# Shaping an antibody around an arginine on a bacterial DUF4143 protein

An arginine projects from a strand of the target, a bacterial DUF4143 domain-containing protein, into the loops of an antibody Fv. All structures and binding outcomes here are predictions, not measurements.

Target sequence: MVSAPEGTHASYWRTSGGAEIDLLLELPVGERWAIEIKRSLAPSPSRDFHKACDDLKPQHRFVVYPGSERFPVRAGAEAIPPVILAAELTALRK

Starting antibody: VH: EVQLVQSGAEVKKPGESLKISCKGSGYTFTSYFIGWVRQMPGKGLEWMGIIHIGDSKARYSPSFQGQVTISADKSISTAYLQWSSLKASDTAMYYCAREDANAYGRGLDIWGQGTMVTVSS VL: DIQMTQSPSTLSASVGDRVTITCRASQSIDDELAWYQQRPGKAPKLLIYKASSLQSGVPSRFSGSGSGTEFTLTISSLQPDDFATYYCQHLSYITLQDTFGQGTKVEIK

The two are predicted to dock like this:
């Protein structure tokens, strides 16, 4: 995405066991951000998302949802609105 | 050993304030949620709310939003449940319990012994 | 929000019986379900998490199954210590808006 630091690689990820991550960001500094995208205020991350994250061990697990606050959720993930996630990525460009 | 030890039983009058405590030991307190559960005499379990200890962010059941405050003091590994003005209908057993904040779907694996709160005129 | 309905509300059973308790969610919750036991006068105790995973220290006669909207807790051979009330709980990941079922009391016949 345009808001991310230069050199960021965005991909769809699938493990050897078939688990999927909607969006994997590989930042220039070697960090990996795993992102599950949800359409409602009450979604759960899929079991596949958790399985893939256990294999990849990303530095951040985000559940993007159409709300207004970021907050910790279960399994080491953070619920985050799209605009706040974009702001986080923009801040890293500096 | 992993334990949650709650403060002792309380006998109160309507309109009084109250803060009960839940002290964790034997584990990394900031790696867990602490949830609060009400059980009215002869009734089932009611989920009241939960606090992510590491971030000090609490979330509440709609039934309890605005009725109680959930908080924590990380320096002494203690979570709290607090009323500003008790009602007779607050008479119940109150449990705290922990849940691993970093593992998927673990549930409330360790429970405190409960704090009986009696509110009567 | 998601409602959790248990059935039956009460059941009578004898030591050695196979007991099955059902919990139904008002909409799909995948495997986001735990089961608890509460003996009279005691705090609840976690039995099963993720619908079917047995908690450490829980006897193997307890098992859980199901996903989506319908879940069961089974006690393969009821023991004297198993006369208690059992609760299911939905663990909501995003909202942290959990819900307990109303409970199932297992009584001696």
């Amino acid at each position: 995405m345009v808001s991310a630091p230069e050199g960021t690689h965005a991909s769809y990820w699938r493990t050897s066991g078939g688990a999927e991550i909607d969006l994997l960001l590989e930042l220039p500094v070697g960090e990996r951000w795993a992102i599950e995208i949800k359409r409602s205020l009450a979604p759960s991350p899929s079991r596949d998302f958790h399985k893939a994250c256990d294999d990849l061990k990303p530095q951040h697990r985000f559940v993007v949802y159409p709300g207004s606050e970021r907050f910790p959720v279960r399994a080491g993930a953070e619920a985050i609105p799209p605009v706040i996630l974009a702001a986080e990525l923009t801040a890293l460009r500096k | 050993e992993v334990q949650l030890v709650q403060s002792g039983a309380e006998v109160k009058k309507p309109g009084e304030s109250l803060k009960i405590s839940c002290k964790g030991s034997g584990y990394t307190f900031t790696s867990y949620f602490i949830g609060w559960v009400r059980q009215m005499p002869g009734k089932g379990l009611e989920w009241m709310g939960i606090i992510h200890i590491g971030d000090s962010k609490a979330r509440y059941s709609p039934s309890f939003q605005g009725q109680v405050t959930i908080s924590a003091d990380k320096s002494i590994s203690t979570a709290y449940l607090q009323w500003s003005s008790l009602k007779a209908s607050d008479t119940a057993m109150y449990y705290c319990a922990r849940e691993d904040a970093n593992a998927y779907g673990r549930g409330l694996d360790i429970w405190g012994q409960g704090t009986m709160v009696t509110v009567s005129s | 929000d998601i409602q959790m309905t248990q059935s039956p509300s009460t059941l009578s059973a004898s030591v050695g019986d196979r007991v099955t308790i059902t919990c139904r969610a008002s909409q799909s919750i995948d495997d986001e379900l735990a089961w608890y036991q509460q003996r009279p006068g005691k705090a609840p105790k976690l039995l099963i998490y993720k619908a079917s995973s047995l908690q450490s220290g829980v006897p193997s006669r307890f098992s859980g199954s199901g996903s989506g909207t319908e879940f069961t807790l089974t006690i393969s051979s009821l023991q004297p210590d198993d006369f208690a009330t059992y609760y299911c709980q939905h663990l909501s990941y995003i909202t942290l808006q959990d819900t307990f079922g109303q409970g199932t009391k297992v009584e001696i016949k």

Heavy and light chain residues carry the prefixes H: and L:, and target residues carry none. Numbering runs sequentially along each chain rather than by an antibody scheme.

The arginine is Arg74. It initially forms salt bridges with H:Glu99 and L:Asp98 and lies against H:Phe33 and CDR-L3. CDR-H2 covers nearby Phe71 and Pro72, while H:Tyr104 meets helical Arg47 and His50. Each variant is compared with the parent sequence, the best design up to that point.

## 1. Light chain 31, 92 and 94

L:Asp31Pro replaces a residue grazing Arg47, L:Ser92Gly one whose backbone hydrogen-bonds to Arg74, and L:Ile94Leu one resting on Val63. The combination is predicted to be beneficial and becomes the parent sequence.

Glycine keeps the bond, which needs no side chain. L:Leu94 adds Lys38 and Leu41 to its contacts, and although L:Pro31 has no steady partner, neighboring L:Asp30 gains Pro45 and a hydrogen bond to the Ser46 backbone. This broader footprint may explain the improvement.

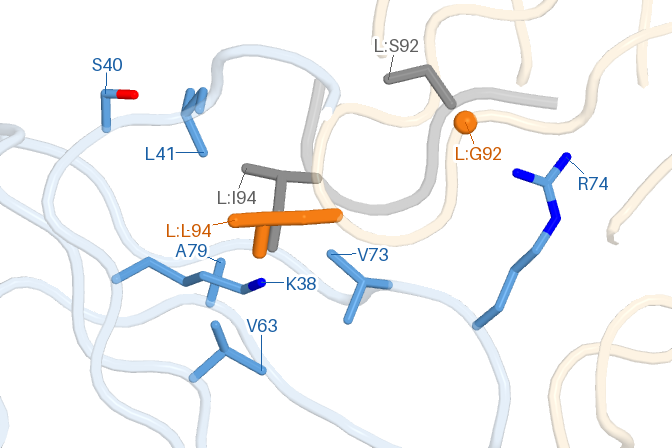
L:Ile94Leu and L:Ser92Gly near Leu41, Val63 and Arg74, with old side chains gray, new ones orange and target residues blue. These views use one predicted model apiece and draw its polar contacts as dashes; the description keeps to bonds found in a majority of the models.

## 2. Heavy chain 104, light chain 91 and 93

H:Tyr104Ser removes a ring from His50, while L:Leu91Met and L:Tyr93Ala alter two side chains lying against Arg74. The calculation disfavors this variant.

Methionine still touches Arg74 and L:Ala93 makes a backbone hydrogen bond to His50, but H:Ser104 only brushes the target. Small residues probably cannot replace the surface of two aromatic rings.

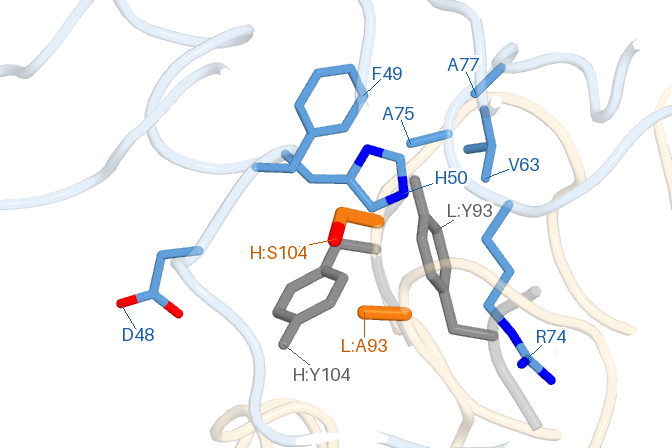
L:Tyr93Ala and H:Tyr104Ser beside His50 and Arg74.

## 3. Light chain 30, 95 and 96

L:Asp30Asn changes the contact with Pro45 and Ser46, L:Thr95Pro that with Leu41, and L:Leu96Ile that with Val73 and Arg74. The predicted effect is strongly deleterious.

L:Asn30 merely skims Arg47, L:Pro95 moves to Arg74, and L:Ile96 disengages. L:Leu94 also leaves Lys38 and Val63. Proline and a β-branched residue side by side may distort CDR-L3, at a cost that a new H:Arg59 salt bridge to Glu69 does not repay.

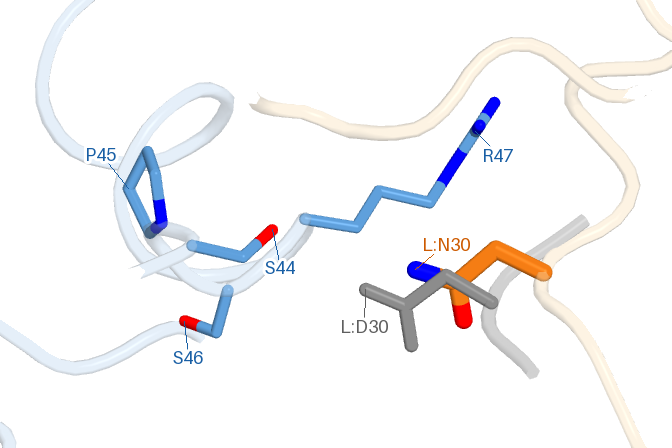
L:Asp30Asn beside Pro45, Ser46 and Arg47.

## 4. Heavy chain 104, light chain 28 and 93

H:Tyr104Leu and L:Tyr93Asp replace the rings on His50 and Arg74, respectively, and L:Ser28Leu changes a residue with no stable contact. This set is heavily disfavored by the calculation.

H:Leu104 touches His50 and Ala75, and L:Leu28 remains free. L:Asp93 hydrogen-bonds to Ser46 and His50 but leaves Arg74. Those bonds may not cover the cost of stripping water from a carboxylate.

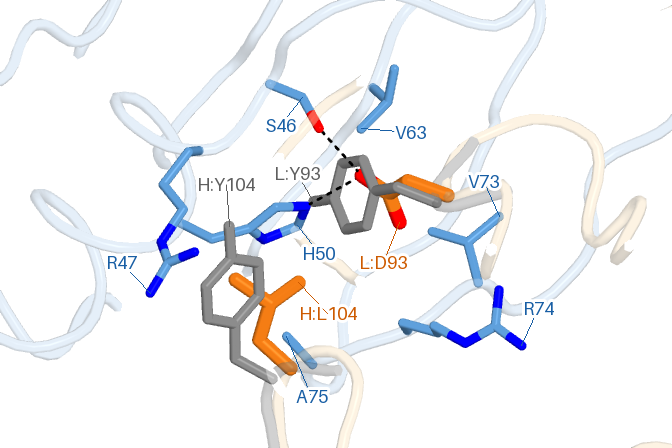
L:Tyr93Asp and H:Tyr104Leu among Ser46, His50 and Arg74.

## 5. Heavy chain 102, light chain 91, 93 and 95

H:Asn102Asp lies at the fringe of Ala75 and Gly76. L:Leu91Phe and L:Tyr93Lys alter contacts with Arg74, and L:Thr95Gln one with Leu41. Together they are predicted to be severely deleterious.

The antibody has no reliable placement, so new contacts cannot be read. A lysine beside the positive Arg74 is one plausible liability.

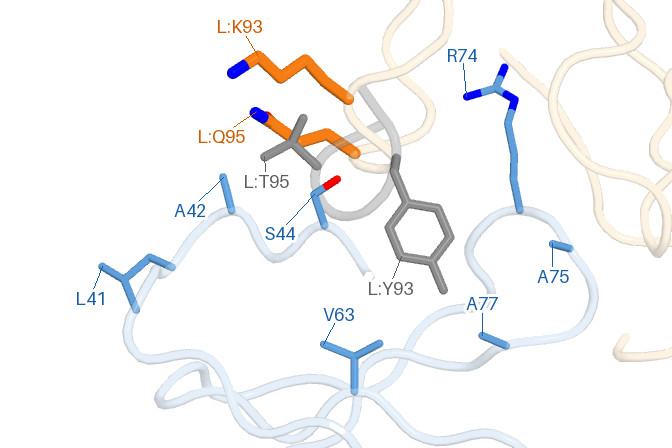
L:Tyr93Lys and L:Thr95Gln with Leu41, Ala42 and Arg74.

## 6. Heavy chain 52 and 57, light chain 94

H:His52Ile and H:Lys57Trp change two residues on Pro72, and L:Leu94Ile restores the original residue at a position now touching Lys38, Leu41 and Val63. The calculation disfavors the result by a wide margin.

Isoleucine keeps the old contacts at both positions, so the reach of L:94 is not unique to leucine. H:Trp57 covers Pro72 and Phe71, perhaps displacing H:Arg59, which loses Phe71. The contacts hardly account for so large a penalty.

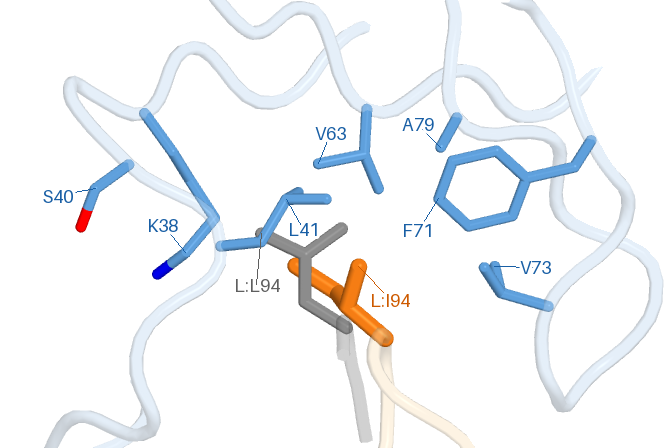
L:Leu94Ile near Lys38, Leu41 and Val63.

## 7. Heavy chain 59 and 102, light chain 96

H:Arg59Ser shortens the side chain on Phe71, L:Leu96Ala trims the one on Val73 and Arg74, and H:Asn102Gln lengthens one skimming Ala75 and Gly76. A large deleterious effect is predicted.

No dependable binding mode emerges. The two truncations may remove too much support along the Arg74 strand.

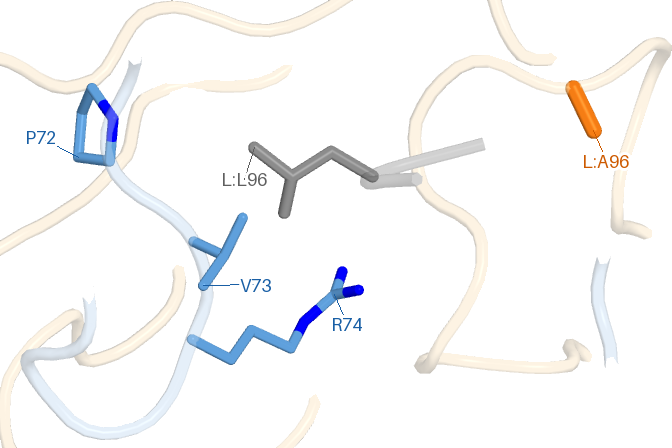
L:Leu96Ala laid onto the parent's pose beside Pro72, Val73 and Arg74.

## 8. Heavy chain 103 and 104, light chain 30 and 91

H:Ala103Tyr enlarges a residue grazing Ala75, and H:Tyr104Leu replaces the ring on His50. L:Asp30Gln changes the partner of Pro45 and Ser46, and L:Leu91Ser a partner of Arg74. The variant is strongly disfavored by the calculation.

Its orientation on the target is uncertain. Disturbing several separate contacts at once may leave too little to hold it.

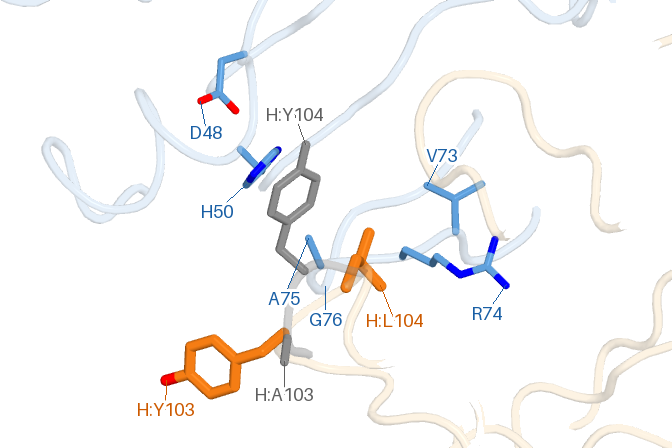
H:Tyr104Leu and H:Ala103Tyr laid onto the parent's pose near His50 and Ala75.

## 9. Heavy chain 55, light chain 93 and 96

H:Asp55Ala sits against Pro72, L:Tyr93Ile against Arg74, and L:Leu96Phe against Val73 and Arg74. These substitutions are predicted to be highly deleterious.

Each new residue keeps its predecessor's partners, yet the antibody shifts. L:Asp30 lets go of Pro45 and Ser46, and L:Leu94 trades Lys38 for Pro45. Reshaping the side chains around Arg74 may pry other contacts loose.

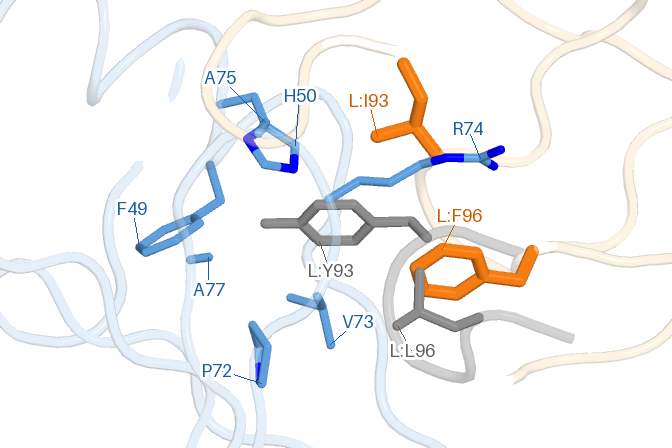
L:Tyr93Ile and L:Leu96Phe around Val73 and Arg74.

## 10. Heavy chain 102 to 104, light chain 93

H:Asn102Thr and H:Ala103Asp change residues barely reaching Ala75, H:Tyr104Asp replaces the ring on His50, and L:Tyr93Phe removes a hydroxyl from the ring on Arg74. The calculation weighs heavily against them.

H:Asp103 bonds to Ala75 through the backbone, H:Asp104 hydrogen-bonds to His50, and L:Phe93 spans His50, Val73 and Arg74. However, L:Asp30 loses Pro45 and Ser46, and L:Thr95 loses Leu41. Those losses, plus two adjacent carboxylates at the interface, may outweigh the gains.

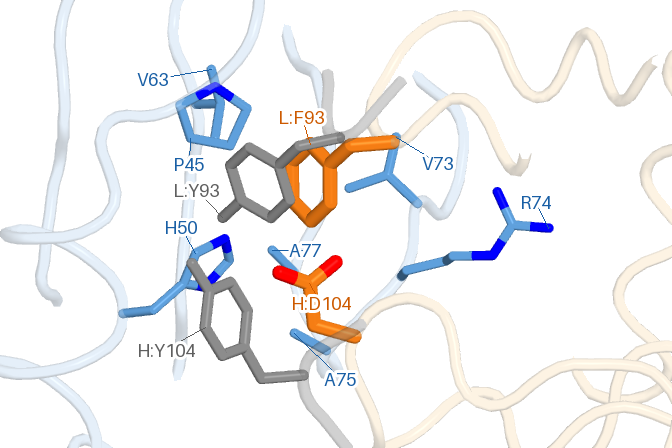
L:Tyr93Phe and H:Tyr104Asp near His50, Val73 and Arg74.

## 11. Heavy chain 105, light chain 29, 30 and 94

H:Gly105Phe and L:Ile29Leu alter positions without steady target contacts. L:Asp30Ser shortens the partner of Pro45 and Ser46, and L:Leu94Val that of Lys38, Leu41 and Val63. The calculation favors this variant, and all four substitutions carry forward.

H:Phe105 lies against both Pro45 and Arg74, and H:Tyr104 and L:Glu32 join it on Pro45, which L:Ser30 only brushes. L:Val94 moves to Pro43 and Tyr65, and L:Thr95 leaves Leu41. L:Tyr93 gives up Arg74 and hydrogen-bonds to Glu36. Aromatic rings suit the flat faces of proline and arginine, making the phenylalanine a likely contributor, though it is not tested alone.

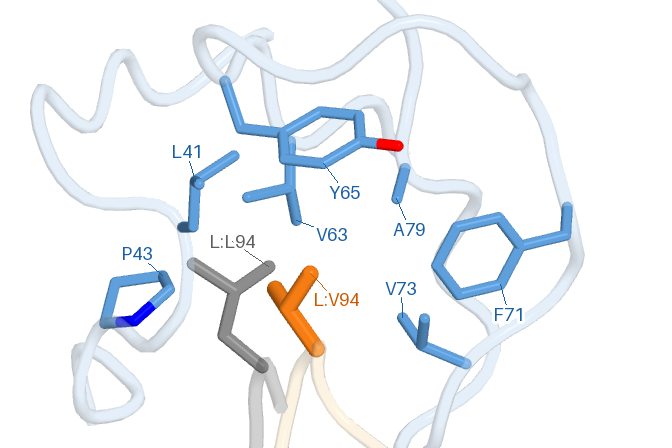
L:Leu94Val among Leu41, Pro43, Val63 and Tyr65.

## 12. Heavy chain 103, light chain 31 and 98

H:Ala103Lys extends a residue grazing Ala75. L:Pro31Asp restores aspartate where the proline now rests on Arg47, and L:Asp98Ser removes a salt-bridge partner of Arg74. The predicted effect is beneficial, making this the new parent sequence.

L:Asp31 forms a salt bridge with Arg47, H:Lys103 stays peripheral, and L:Ser98 is out of contact. L:Glu32 hydrogen-bonds to Ser44, and L:Tyr93 returns to Arg74, adding a backbone bond. These gains apparently outweigh several lost contacts, including that of L:Leu96 with Arg74. One acidic partner, H:Glu99, may be enough for this arginine.

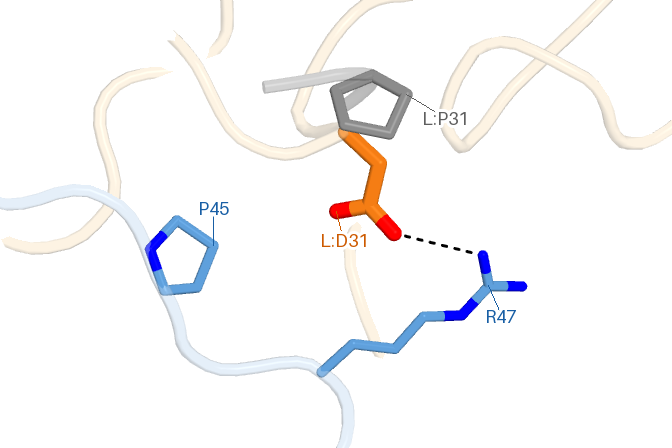
L:Pro31Asp beside Pro45 and Arg47.

## 13. Light chain 30, 91 and 94

L:Ser30Asp changes a residue skimming Ser44 and Pro45, L:Leu91Thr one against Arg74, and L:Val94Trp one contacting Pro43, Tyr65 and Val73. The trio is predicted to be sharply deleterious.

No convincing complex results. Tryptophan may be too large for the valine's niche, and threonine may cover Arg74 poorly.

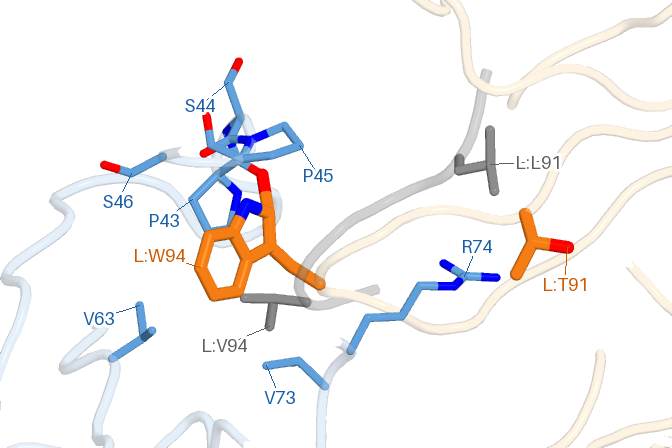
L:Val94Trp and L:Leu91Thr near Pro43, Val73 and Arg74.

## 14. Heavy chain 103, light chain 30, 31 and 53

H:Lys103Arg and L:Ser30Gln alter glancing contacts, the first with Ala75 and the second with Ser44 and Pro45. L:Asp31Asn neutralizes the partner of Arg47, and L:Ser53Gly lies off the interface. The calculation strongly disfavors the set.

The docking is unresolved. Losing the salt bridge is a candidate cause, but an earlier parent managed with proline there, so it may be only part of the explanation.

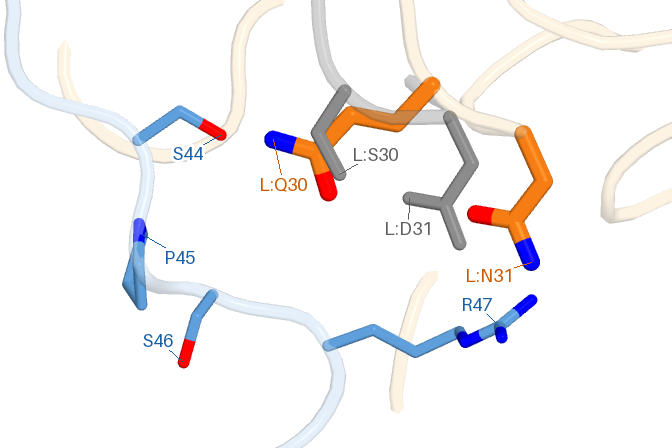
L:Ser30Gln and L:Asp31Asn beside Ser44, Pro45 and Arg47.

## 15. Heavy chain 104, light chain 32, 91 and 93

H:Tyr104Phe changes the ring on Pro45, Arg47 and His50, and L:Tyr93Phe the residue hydrogen-bonded to Glu36 and His50. L:Glu32Lys reverses a charge at Ser44 and Pro45, while L:Leu91Glu adds one against Arg74. The prediction is strongly deleterious.

No trustworthy pose remains. Phenylalanine lacks the bonding hydroxyl of L:Tyr93, though either charge change could also be responsible.

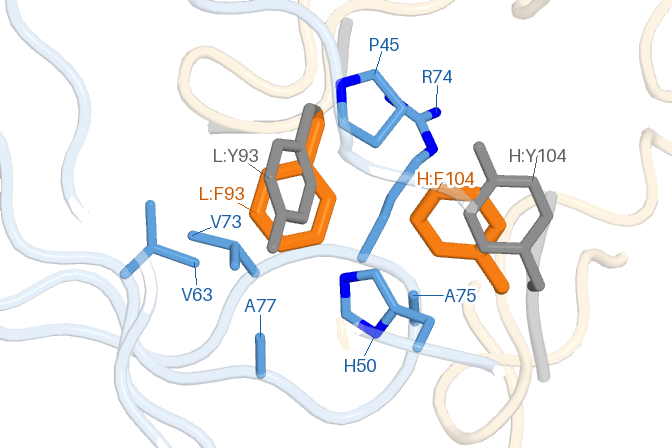
L:Tyr93Phe and H:Tyr104Phe laid onto the parent's pose near Pro45, His50 and Arg74.

## 16. Heavy chain 102, light chain 92, 94 and 96

H:Asn102Leu borders Ala75 and Gly76, and L:Gly92Gln changes a residue backbone-bonded to Arg74. L:Val94Phe enlarges the partner of Pro43, Tyr65 and Val73, and L:Leu96Trp another partner of Val73. This bulkier variant is heavily disfavored by the calculation.

L:Gln92 keeps its bond, H:Leu102 bonds to the Gly76 backbone, L:Phe94 spreads to Leu41, Phe71 and Ala79, and L:Trp96 bonds to Pro72 and Arg74. Yet the hydrogen bonds to Ser44 and Glu36 disappear, and H:Tyr104 leaves Pro45. The added bulk seems to disrupt better-fitting contacts.

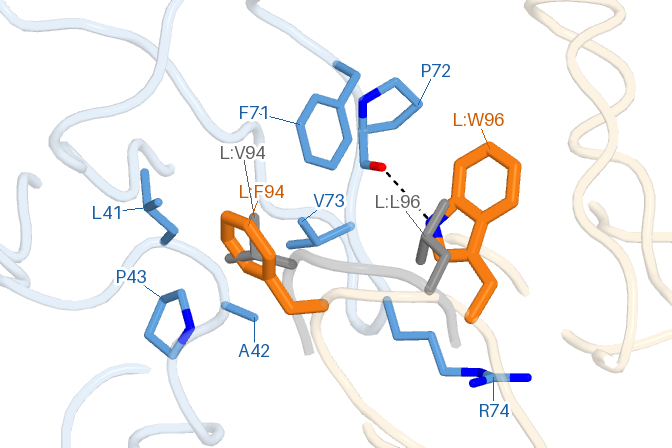
L:Val94Phe and L:Leu96Trp with Pro43, Phe71, Pro72 and Val73.

## 17. Light chain 32, 91 and 96

L:Glu32Asp shortens the residue on Ser44 and Pro45, L:Leu91Arg places a positive charge against Arg74, and L:Leu96Val shrinks the contact with Val73. Their predicted effect is severely deleterious.

The antibody finds no well-defined position. The two arginines may repel, and aspartate may fall short of Ser44.

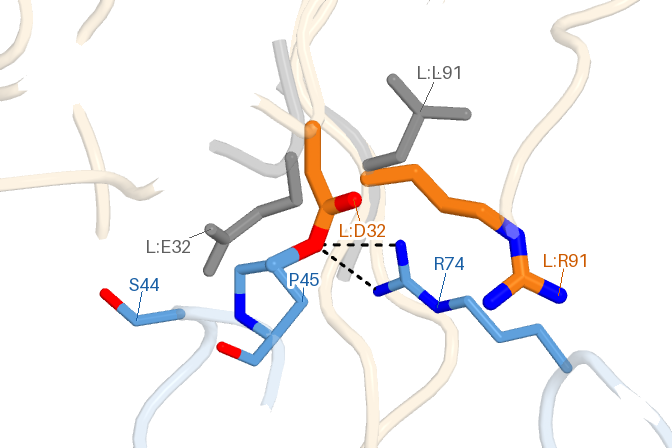
L:Glu32Asp and L:Leu91Arg with Ser44, Pro45 and Arg74.

## 18. Heavy chain 33, light chain 32 and 92

H:Phe33His makes a ring on Arg74 more polar, L:Glu32Gln neutralizes the partner of Ser44 and Pro45, and L:Gly92Ser restores serine where the backbone bonds to Arg74. The calculation disfavors this combination by a large margin.

The pose is again unreliable. Serine made that bond in the starting antibody, which casts more suspicion on the other two substitutions without settling the matter.

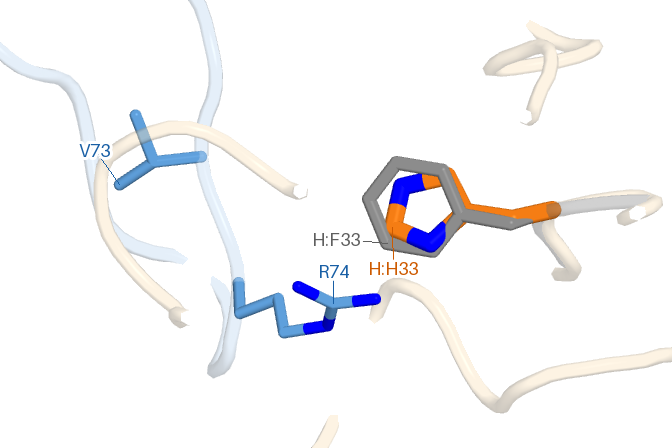
H:Phe33His laid onto the parent's pose beside Val73 and Arg74.

## What the target wants

Variant 12 is the best design, predicted to be far better than the start and to have a confidently modelled interface.

Its sequence: VH: EVQLVQSGAEVKKPGESLKISCKGSGYTFTSYFIGWVRQMPGKGLEWMGIIHIGDSKARYSPSFQGQVTISADKSISTAYLQWSSLKASDTAMYYCAREDANKYFRGLDIWGQGTMVTVSS VL: DIQMTQSPSTLSASVGDRVTITCRASQSLSDELAWYQQRPGKAPKLLIYKASSLQSGVPSRFSGSGSGTEFTLTISSLQPDDFATYYCQHLGYVTLQSTFGQGTKVEIK

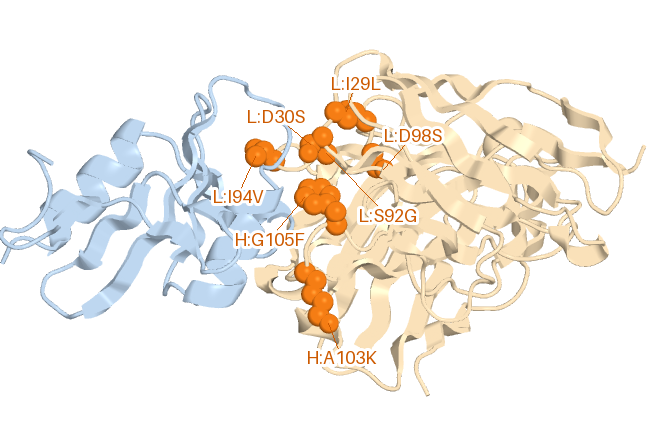
The whole final complex, with the target pale blue, the antibody pale orange and side chains that differ from the start as orange spheres.

The predictions favor enclosing Arg74 with the rings of H:Phe33, H:Phe105 and L:Tyr93, the aliphatic L:Leu91, and an acid at H:99. Backbone hydrogen bonds from CDR-L3 to Arg74, and from H:Ala101 to Ala75 and Gly76, complete this center.

Around it, they favor tyrosine at L:93 to reach Glu36 and His50, and at H:104 to cover Pro45, Arg47 and His50. Acids suit L:31, opposite Arg47, and L:32, beside Ser44. Modest aliphatic residues at L:94 and L:96 fit against Val73, while H:His52 and H:Arg59 cover Pro72 and Phe71.

The calculations argue against replacing either tyrosine, putting positive charge against Arg74, or crowding L:94 and L:96 with aromatic rings. Because every substitution is tested in company, these preferences are inferences from combinations.